# Side-chain requirements of a minibinder for an Entamoeba ubiquitin hydrolase

The site addressed on the ubiquitin carboxyl-terminal hydrolase of Entamoeba poses a problem of mixed chemistry. Hydrophobic side chains lie among acidic residues and loops with polar backbone, so a binder must cover nonpolar surface while compensating any polar groups it takes away from water.

Target sequence: MVEECWNKITTTAEIFQKYCSEIGVDEIHFEDVYSLEEQLDKETKGFIVSLPYPIQNIHFYENNYQTEHHPIFIQQTIGNICPLMAVIHILINSPSVKYQNDGVYGCFVHSLQQTQTKEEIAQCFQVFKQVHLQMSRECSTKEDEERENTHEVYHCIAIIPFDSYIFVLDGRKGSYCVLSLPSRSSFVSQALSFICDNAPSNGLFSVVSLR

Starting minibinder, 94 residues: MKFKKVTVEEFKEKLNILKEKYGDEKIHSDPKAVKEVLEIFEELLMGASGGDLTDDAPSFSKEELKEFNPHEKKVIKIVFWYFGKKLREEKAKQ

Structure prediction before any mutation:
């Protein structure tokens, strides 16, 4: 029996920006991050990091520290949607995010509030299917067509601030991971340091900020 | 370790050599080409004696980044993350 898989999307600020506009989330801004030394907005809601598969799992503190208050974590159940999972993990854990109540994201949030099981929560993602298929068609390039011939898969994670801690939310894991305890360093500084320490040395990865 | 402050012009000079050899796409997507990219920029950023040196990792401002096309920006990302990581690792040993 084959698990449900959607088409891949490109993990760039442009595609995420358009995706979020199409699902009714406005007044947010995605930026591609070019370096550790880039001066980013201190109001950054989170980072989306694409890393080559397989990910070096020892860098994510999988069996880590639990916190009394933690972000909403959703396990991924649809193949190839890790970019969407990363975006959603940032959005649902950012209370300042504005969205259209009758848009796709609004419907998702309302459905999520009415669910009680992990299976019901996973089903809520079906509201994104049409937009996701549209976005995947708009991502199609000769480069993307050639990528279809490899089974090497890039994996996306979200890094967010929550309750003075920093969390990694990776929908392919069983739970959230606590990245660091509170420190004098800003969220942005600590997140970029984590990314730097775990990025592949050949530079084949991407970082997108969301504010 | 210290890095030479590199102008947009100096960076583009090396990019043009690499683009001539590999084409616009492979300089940021082919592992063999990327290895040579990193070697050339290591020589540019660390091989010089004299001139302006800095303790900071290589970077460009947003205005400087506008001087580059999308393929060149992808190479800049690769180079700057690579050397930023090396600098960070060296400082951690102190």

Each mutant is made from the running best, initially the starting design, and compared with it. Substitutions always refer to the binder and are carried forward only where stated. All structures and binding effects are computed estimates, and none has been tested by experiment.

## K to R at position 4 and Y to F at position 22

Neither binder K4, in a loop, nor Y22, in helix 1, has a steady contact with the target. The pair of substitutions probably makes no difference to binding. Both new residues also stay clear of the interface, which may explain the tolerance, although binder R88 gains a contact with target L36.

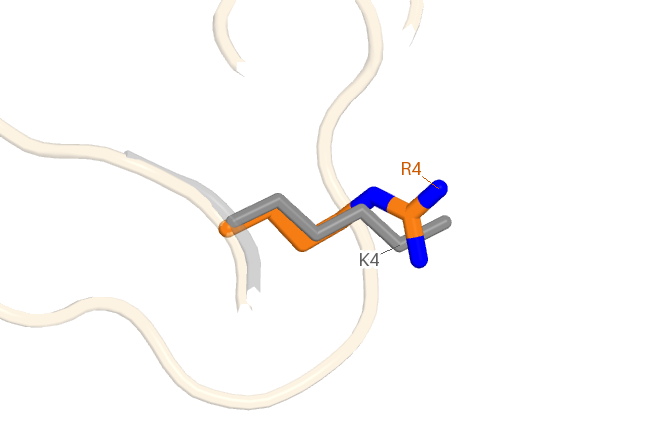
K to R at position 4, with the old binder superposed on the new pose, the old side chain gray and the new one orange; target residues, blue in other close-ups, are too distant to appear. The close-ups each come from a single predicted structure, whose polar contacts are dashed; some don't hold up in repeat predictions, and the text doesn't count them.

## E to P at position 25 and H to F at position 28

Binder loop residues E25 and H28 graze target E143 and L204, respectively. Once both substitutions are made, the predicted interaction is strengthened, and this mutant becomes the running best. P25 now brushes target E146, and F28 brushes target E146 and N202. Removing a carboxylate near an acidic helix or stiffening the loop could help, but neither substitution can be credited alone.

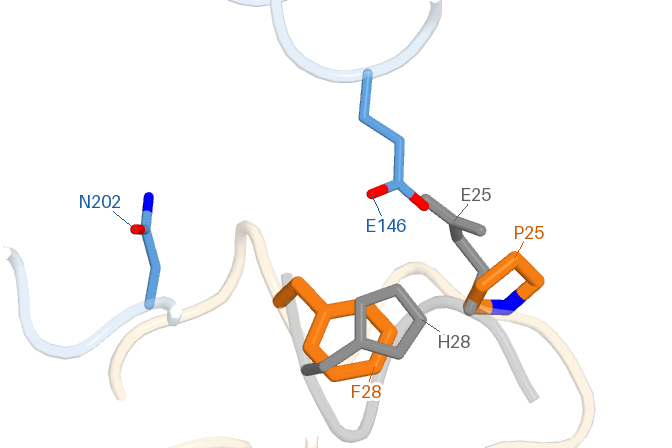
E to P at position 25 and H to F at position 28, superposed near target E146 and N202.

## K to I at position 77

Binder K77, in helix 4, forms a salt bridge with target E143, hydrogen-bonds to the backbone of target G203 and F205, and rests against F205. The change to isoleucine hurts predicted binding severely, and the mutant cannot be placed reliably on the target. The likely cause is loss of the ammonium group, whose polar bonds a hydrocarbon cannot replace.

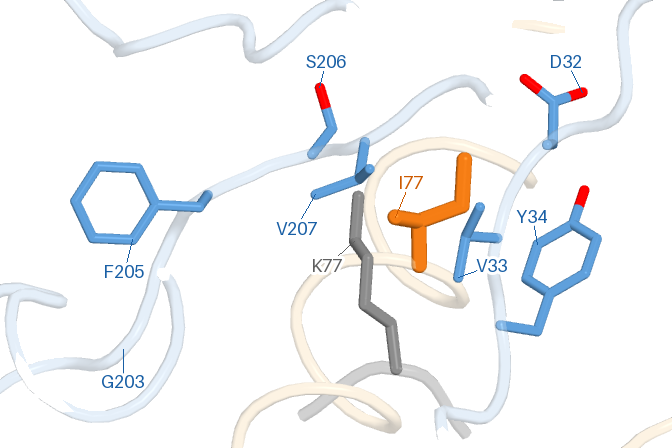
K to I at position 77, with target residues including Y34, G203 and F205.

## R to D at position 88

Binder R88, in helix 4, hydrogen-bonds to the backbone of target S189 and lies against target S193. If aspartate is introduced here, binding is expected to weaken greatly. No trustworthy bound arrangement emerges. Aspartate is short and cannot donate that hydrogen bond, and its charge may be repelled by nearby target E37.

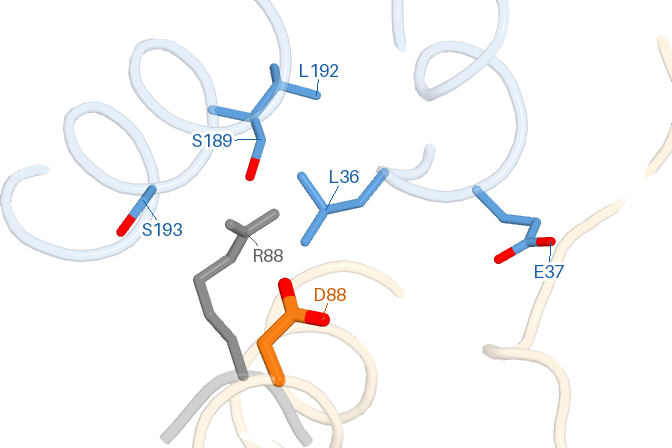
R to D at position 88, with target residues including E37, S189 and S193.

## K to Q at position 73

Binder K73, in helix 4, leans on target Y34. Glutamine in its place probably impairs binding. Q73 keeps the packing and adds a hydrogen bond to the tyrosine, while binder W81 loses contact with target S35. The extra bond apparently does not compensate for losing lysine's length or charge.

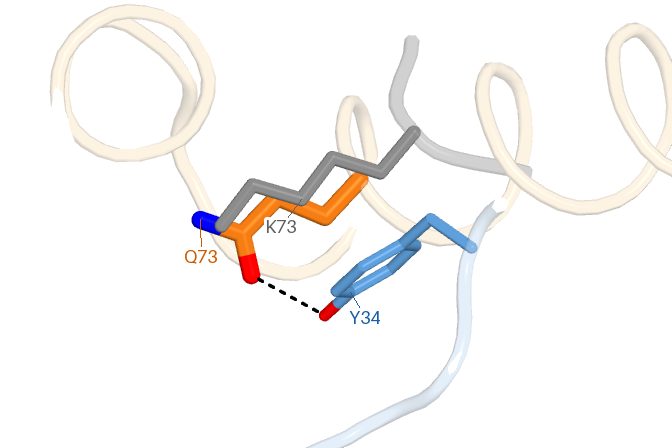
K to Q at position 73, beside target Y34.

## H to A at position 71

Binder H71, in helix 4, sits against target K142. Once it is replaced by alanine, the modeled interaction is about as strong as in the running best. A71 has no persistent target contact, suggesting that the histidine's contact contributes little. With no gain, H71 stays.

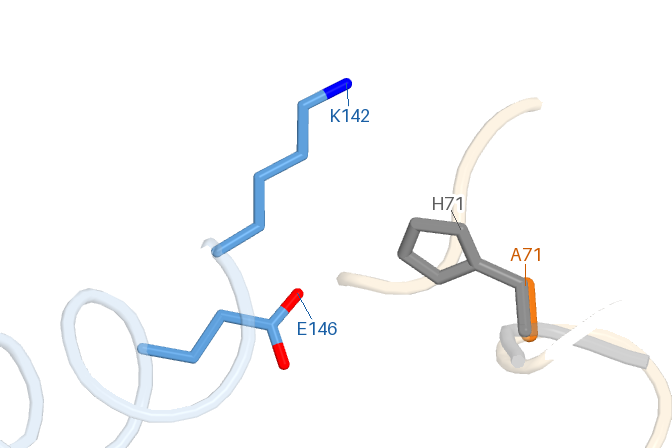
H to A at position 71, near target K142 and E146.

## K to Y at position 85

Binder K85, in helix 4, contacts target C196. The change to tyrosine hurts computed binding. Y85 still meets the same cysteine, so the contacts do not explain the loss. A flexible cation may suit the vicinity of target D197 better than a neutral ring.

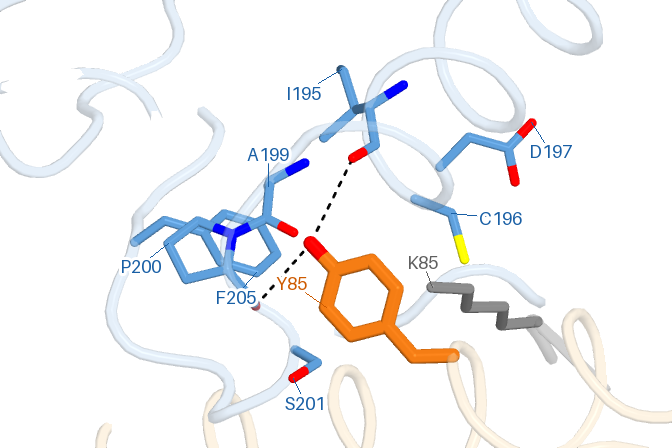
K to Y at position 85, with target residues including C196, D197 and A199.

## P to Y at position 58

Binder loop residue P58 only skims target S35. If tyrosine is introduced, binding is predicted to weaken. Y58 makes marginal contact with target S35 and E37, and the salt bridge from binder K62 to target E31 disappears. Proline may hold the loop in a shape that positions the following helix.

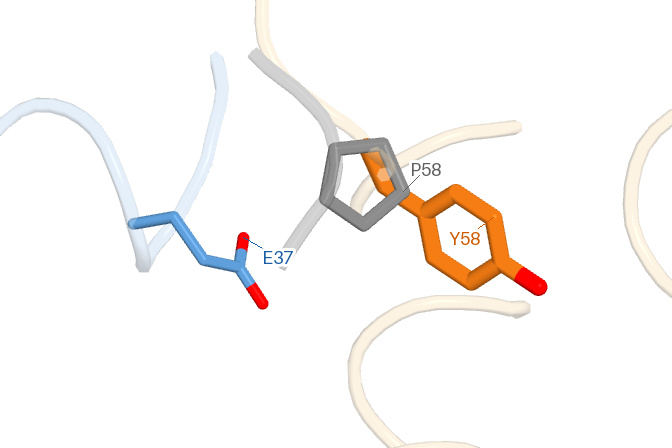
P to Y at position 58, near target E37.

## S to L at position 59

Binder S59, in the same loop, lightly touches target S35. Replacing it with leucine probably impairs binding. L59 makes no closer contact, and the binder shifts. Its K77 gains a salt bridge with target D32, but its K62, I78 and F80 part from target E31, G203 and S35, respectively. The added bulk seems to disturb the fit without supplying useful packing.

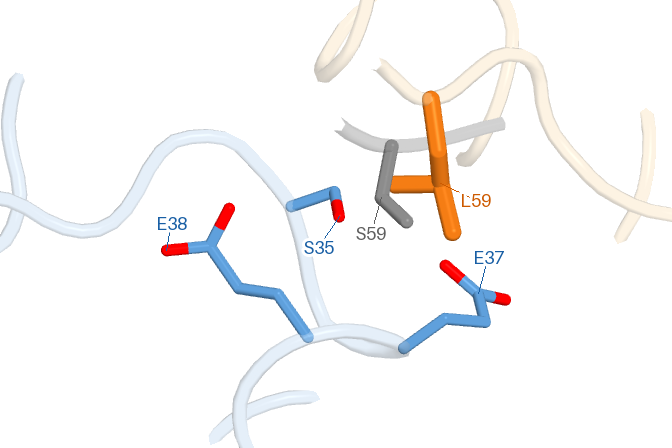
S to L at position 59, near target S35, E37 and E38.

## I to S at position 27

Binder loop residue I27 has no lasting contact with the target. Once serine replaces it, the predicted interaction is strengthened, and the substitution joins the running best. S27 grazes target E146 and N149, and the backbone of binder F28 gains a hydrogen bond to E146, although binder I78 leaves target G203. A small polar residue plausibly lets the loop settle against this polar target helix.

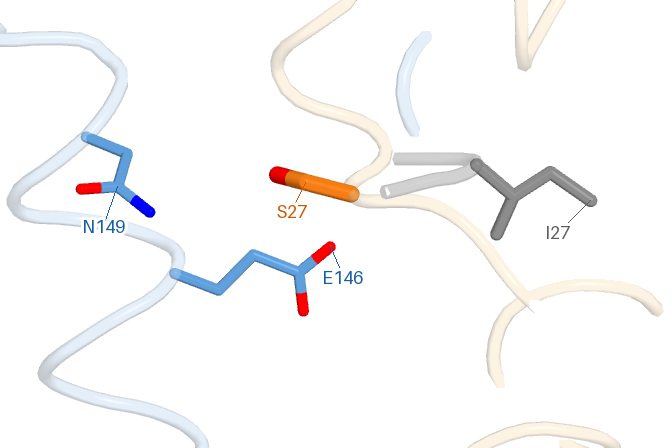
I to S at position 27, superposed near target E146 and N149.

## K to A at position 73

In the new running best, binder K73 still rests on target Y34. The change to alanine hurts modeled binding. A73 retains contact with the ring, as glutamine does. Since both fall short, touching the tyrosine seems insufficient, and lysine's longer chain or positive charge probably matters.

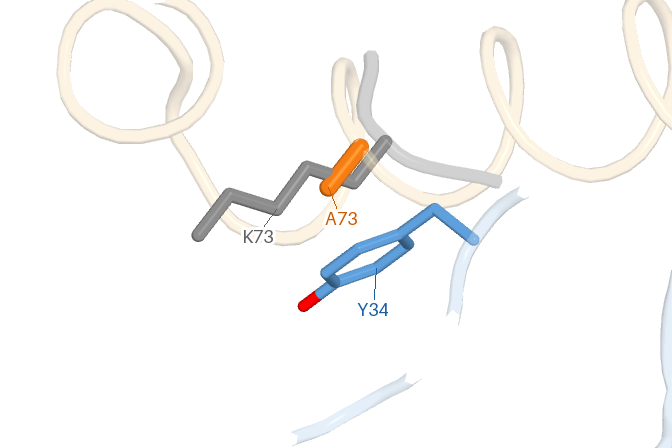
K to A at position 73, beside target Y34.

## A to E at position 57

Binder loop residue A57 touches target E37 in the starting design but has no steady partner in the running best. If glutamate is introduced, binding is expected to weaken sharply. The mutant has no dependable placement on the target. Repulsion from E37 and crowding by the larger side chain are both plausible causes.

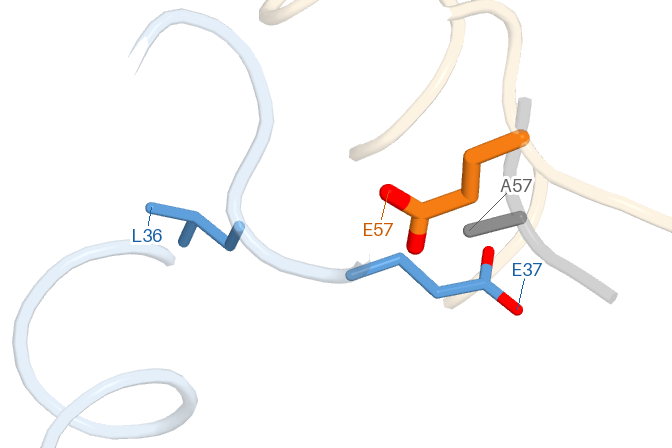
A to E at position 57, near target L36 and E37.

## A to L at position 57 and I to N at position 78

Binder A57 lacks a stable contact, while I78, in helix 4, lies against target N202. Together these substitutions probably impair binding severely. L57 brushes target S35, N78 meets target L204, and the binder moves. Despite new contacts, including a salt bridge from binder K26 to target D144, binder F28, V34 and K73 lose target E146, N202 and Y34, respectively. Crowding at position 57 would fit both glutamate and leucine, but the polar residue at 78 could equally be responsible here.

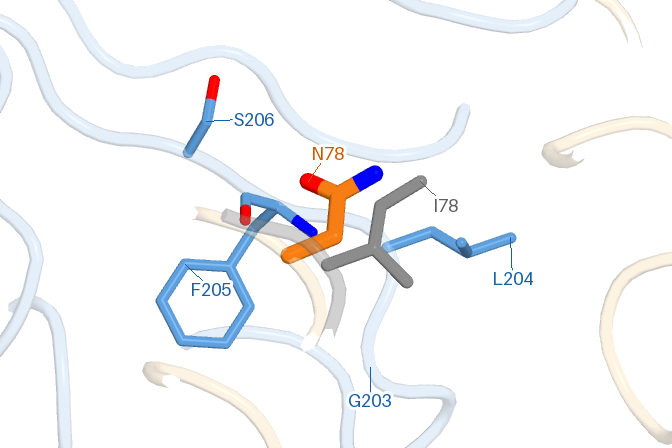
I to N at position 78, superposed near target G203, L204, F205 and S206.

## W to M at position 81

Binder W81, in helix 4, nestles among target Y34, S35, L36, I195, C196, F205 and V207 and hydrogen-bonds to the Y34 backbone. Once methionine replaces it, the computed interaction is badly undermined. M81 picks up target V33 but loses I195, C196, V207 and the hydrogen bond. The binder shifts, gaining bonds from its K85 to the target backbone while losing polar links to target E146 and G203. Methionine is hydrophobic, but probably too small to fill the indole's place, and its side chain has no donor.

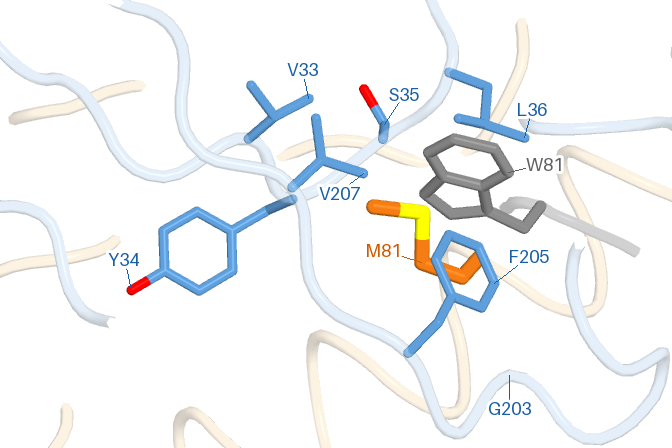
W to M at position 81, with target residues including Y34, L36, F205 and V207.

## K to R at position 85 and R to E at position 88

Binder K85 contacts target C196, while R88 now only grazes target S193. The double change hurts predicted binding. R85 keeps the cysteine contact and bonds to the backbone of target A199, and E88 just reaches target L36. A penalty for negative charge at 88 would agree with the aspartate mutant, though the two substitutions cannot be separated.

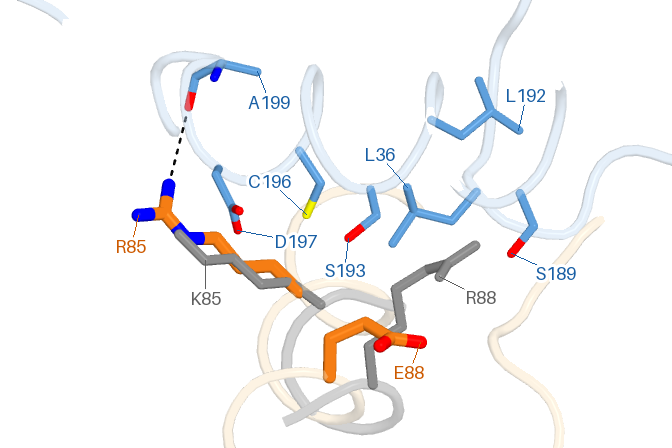
K to R at position 85 and R to E at position 88, with target residues including L36, S193, C196 and A199.

## S to K at position 29

Binder loop residue S29 sits against target T150. If lysine is introduced, binding is predicted to weaken. K29 only skims target N149 and L204, and the backbone bond from binder F28 to target E146 is lost. Even near an acidic helix, a long cationic side chain may unseat a closely fitted loop.

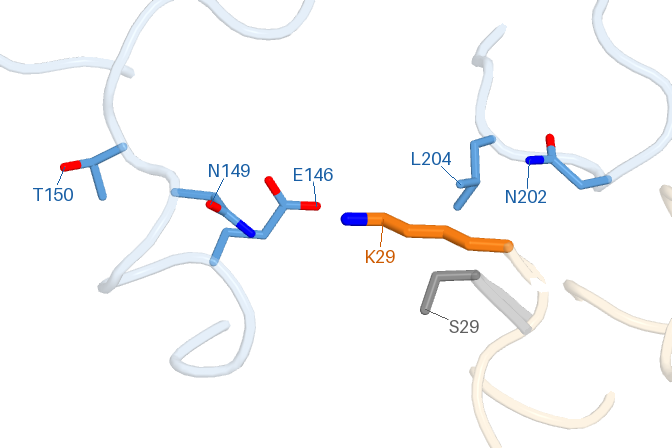
S to K at position 29, with target residues including E146, N149 and T150.

## V to N at position 34 and L to Y at position 65

Binder V34, in helix 2, contacts target N202, and binder L65, in helix 3, contacts target Y34. The combined substitutions probably impair binding greatly. N34 has no steady partner, whereas Y65 stays on the target tyrosine. The binder repositions, bringing its P70 onto target E143 and its K74 onto target G203 and L204, and losing its F28 bond to target E146. Lost packing at 34, added bulk at 65, or both may be responsible.

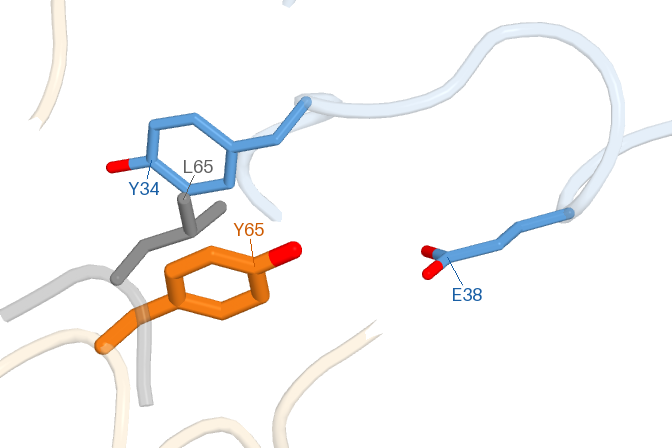
L to Y at position 65, superposed near target Y34 and E38.

## D to P at position 24

Binder loop residue D24 makes no sustained target contact. Once proline is substituted, the modeled interaction is strengthened, and the substitution is kept. P24 also stays off the target, so direct contacts offer no explanation. Proline may restrain the loop, or removing a negative charge may ease the approach to an acidic surface.

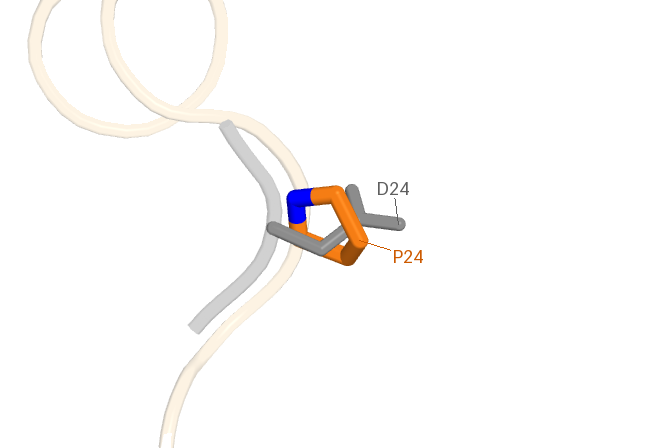
D to P at position 24, with no target residue near enough to draw.

## The resulting design and the demands of the site

The best design overall combines D to P at position 24, E to P at position 25, I to S at position 27 and H to F at position 28. It is predicted to bind far better than the starting design, with a confidently modeled interface.

Final sequence: MKFKKVTVEEFKEKLNILKEKYGPPKSFSDPKAVKEVLEIFEELLMGASGGDLTDDAPSFSKEELKEFNPHEKKVIKIVFWYFGKKLREEKAKQ

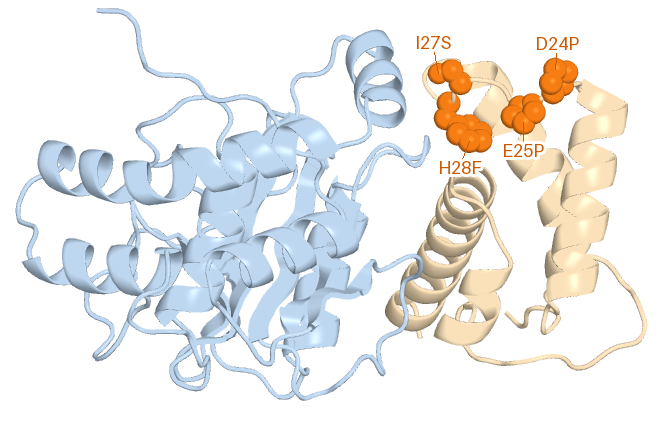
The final complex, with the target pale blue, the binder pale orange and side chains that differ from the start as orange spheres.

The predictions favor an interface carried by binder helix 4. Position 81 calls for tryptophan, which spans the hydrophobic patch and bonds to the target backbone, and position 77 for lysine, which bonds to the backbone of target G203 and F205. Long cationic side chains are favored at 73, against target Y34, at 85, against target C196, and at 88, where arginine ends up paired with target E38. Binder K74 adds a salt bridge to target E146. Binder V34, L65 and I78 supply nonpolar packing, though each is altered only in a double mutant, leaving its individual value uncertain.

All the predicted gains arise in the binder loop from 24 to 28, where the favored sequence has prolines in place of two acids, serine at 27 and phenylalanine at 28, whose backbone reaches target E146. The models argue against acidic residues at 57 and 88, larger side chains at 29 and from 57 to 59, and substitutions that trade the hydrogen bonds of K77 or W81 for hydrophobic contact alone.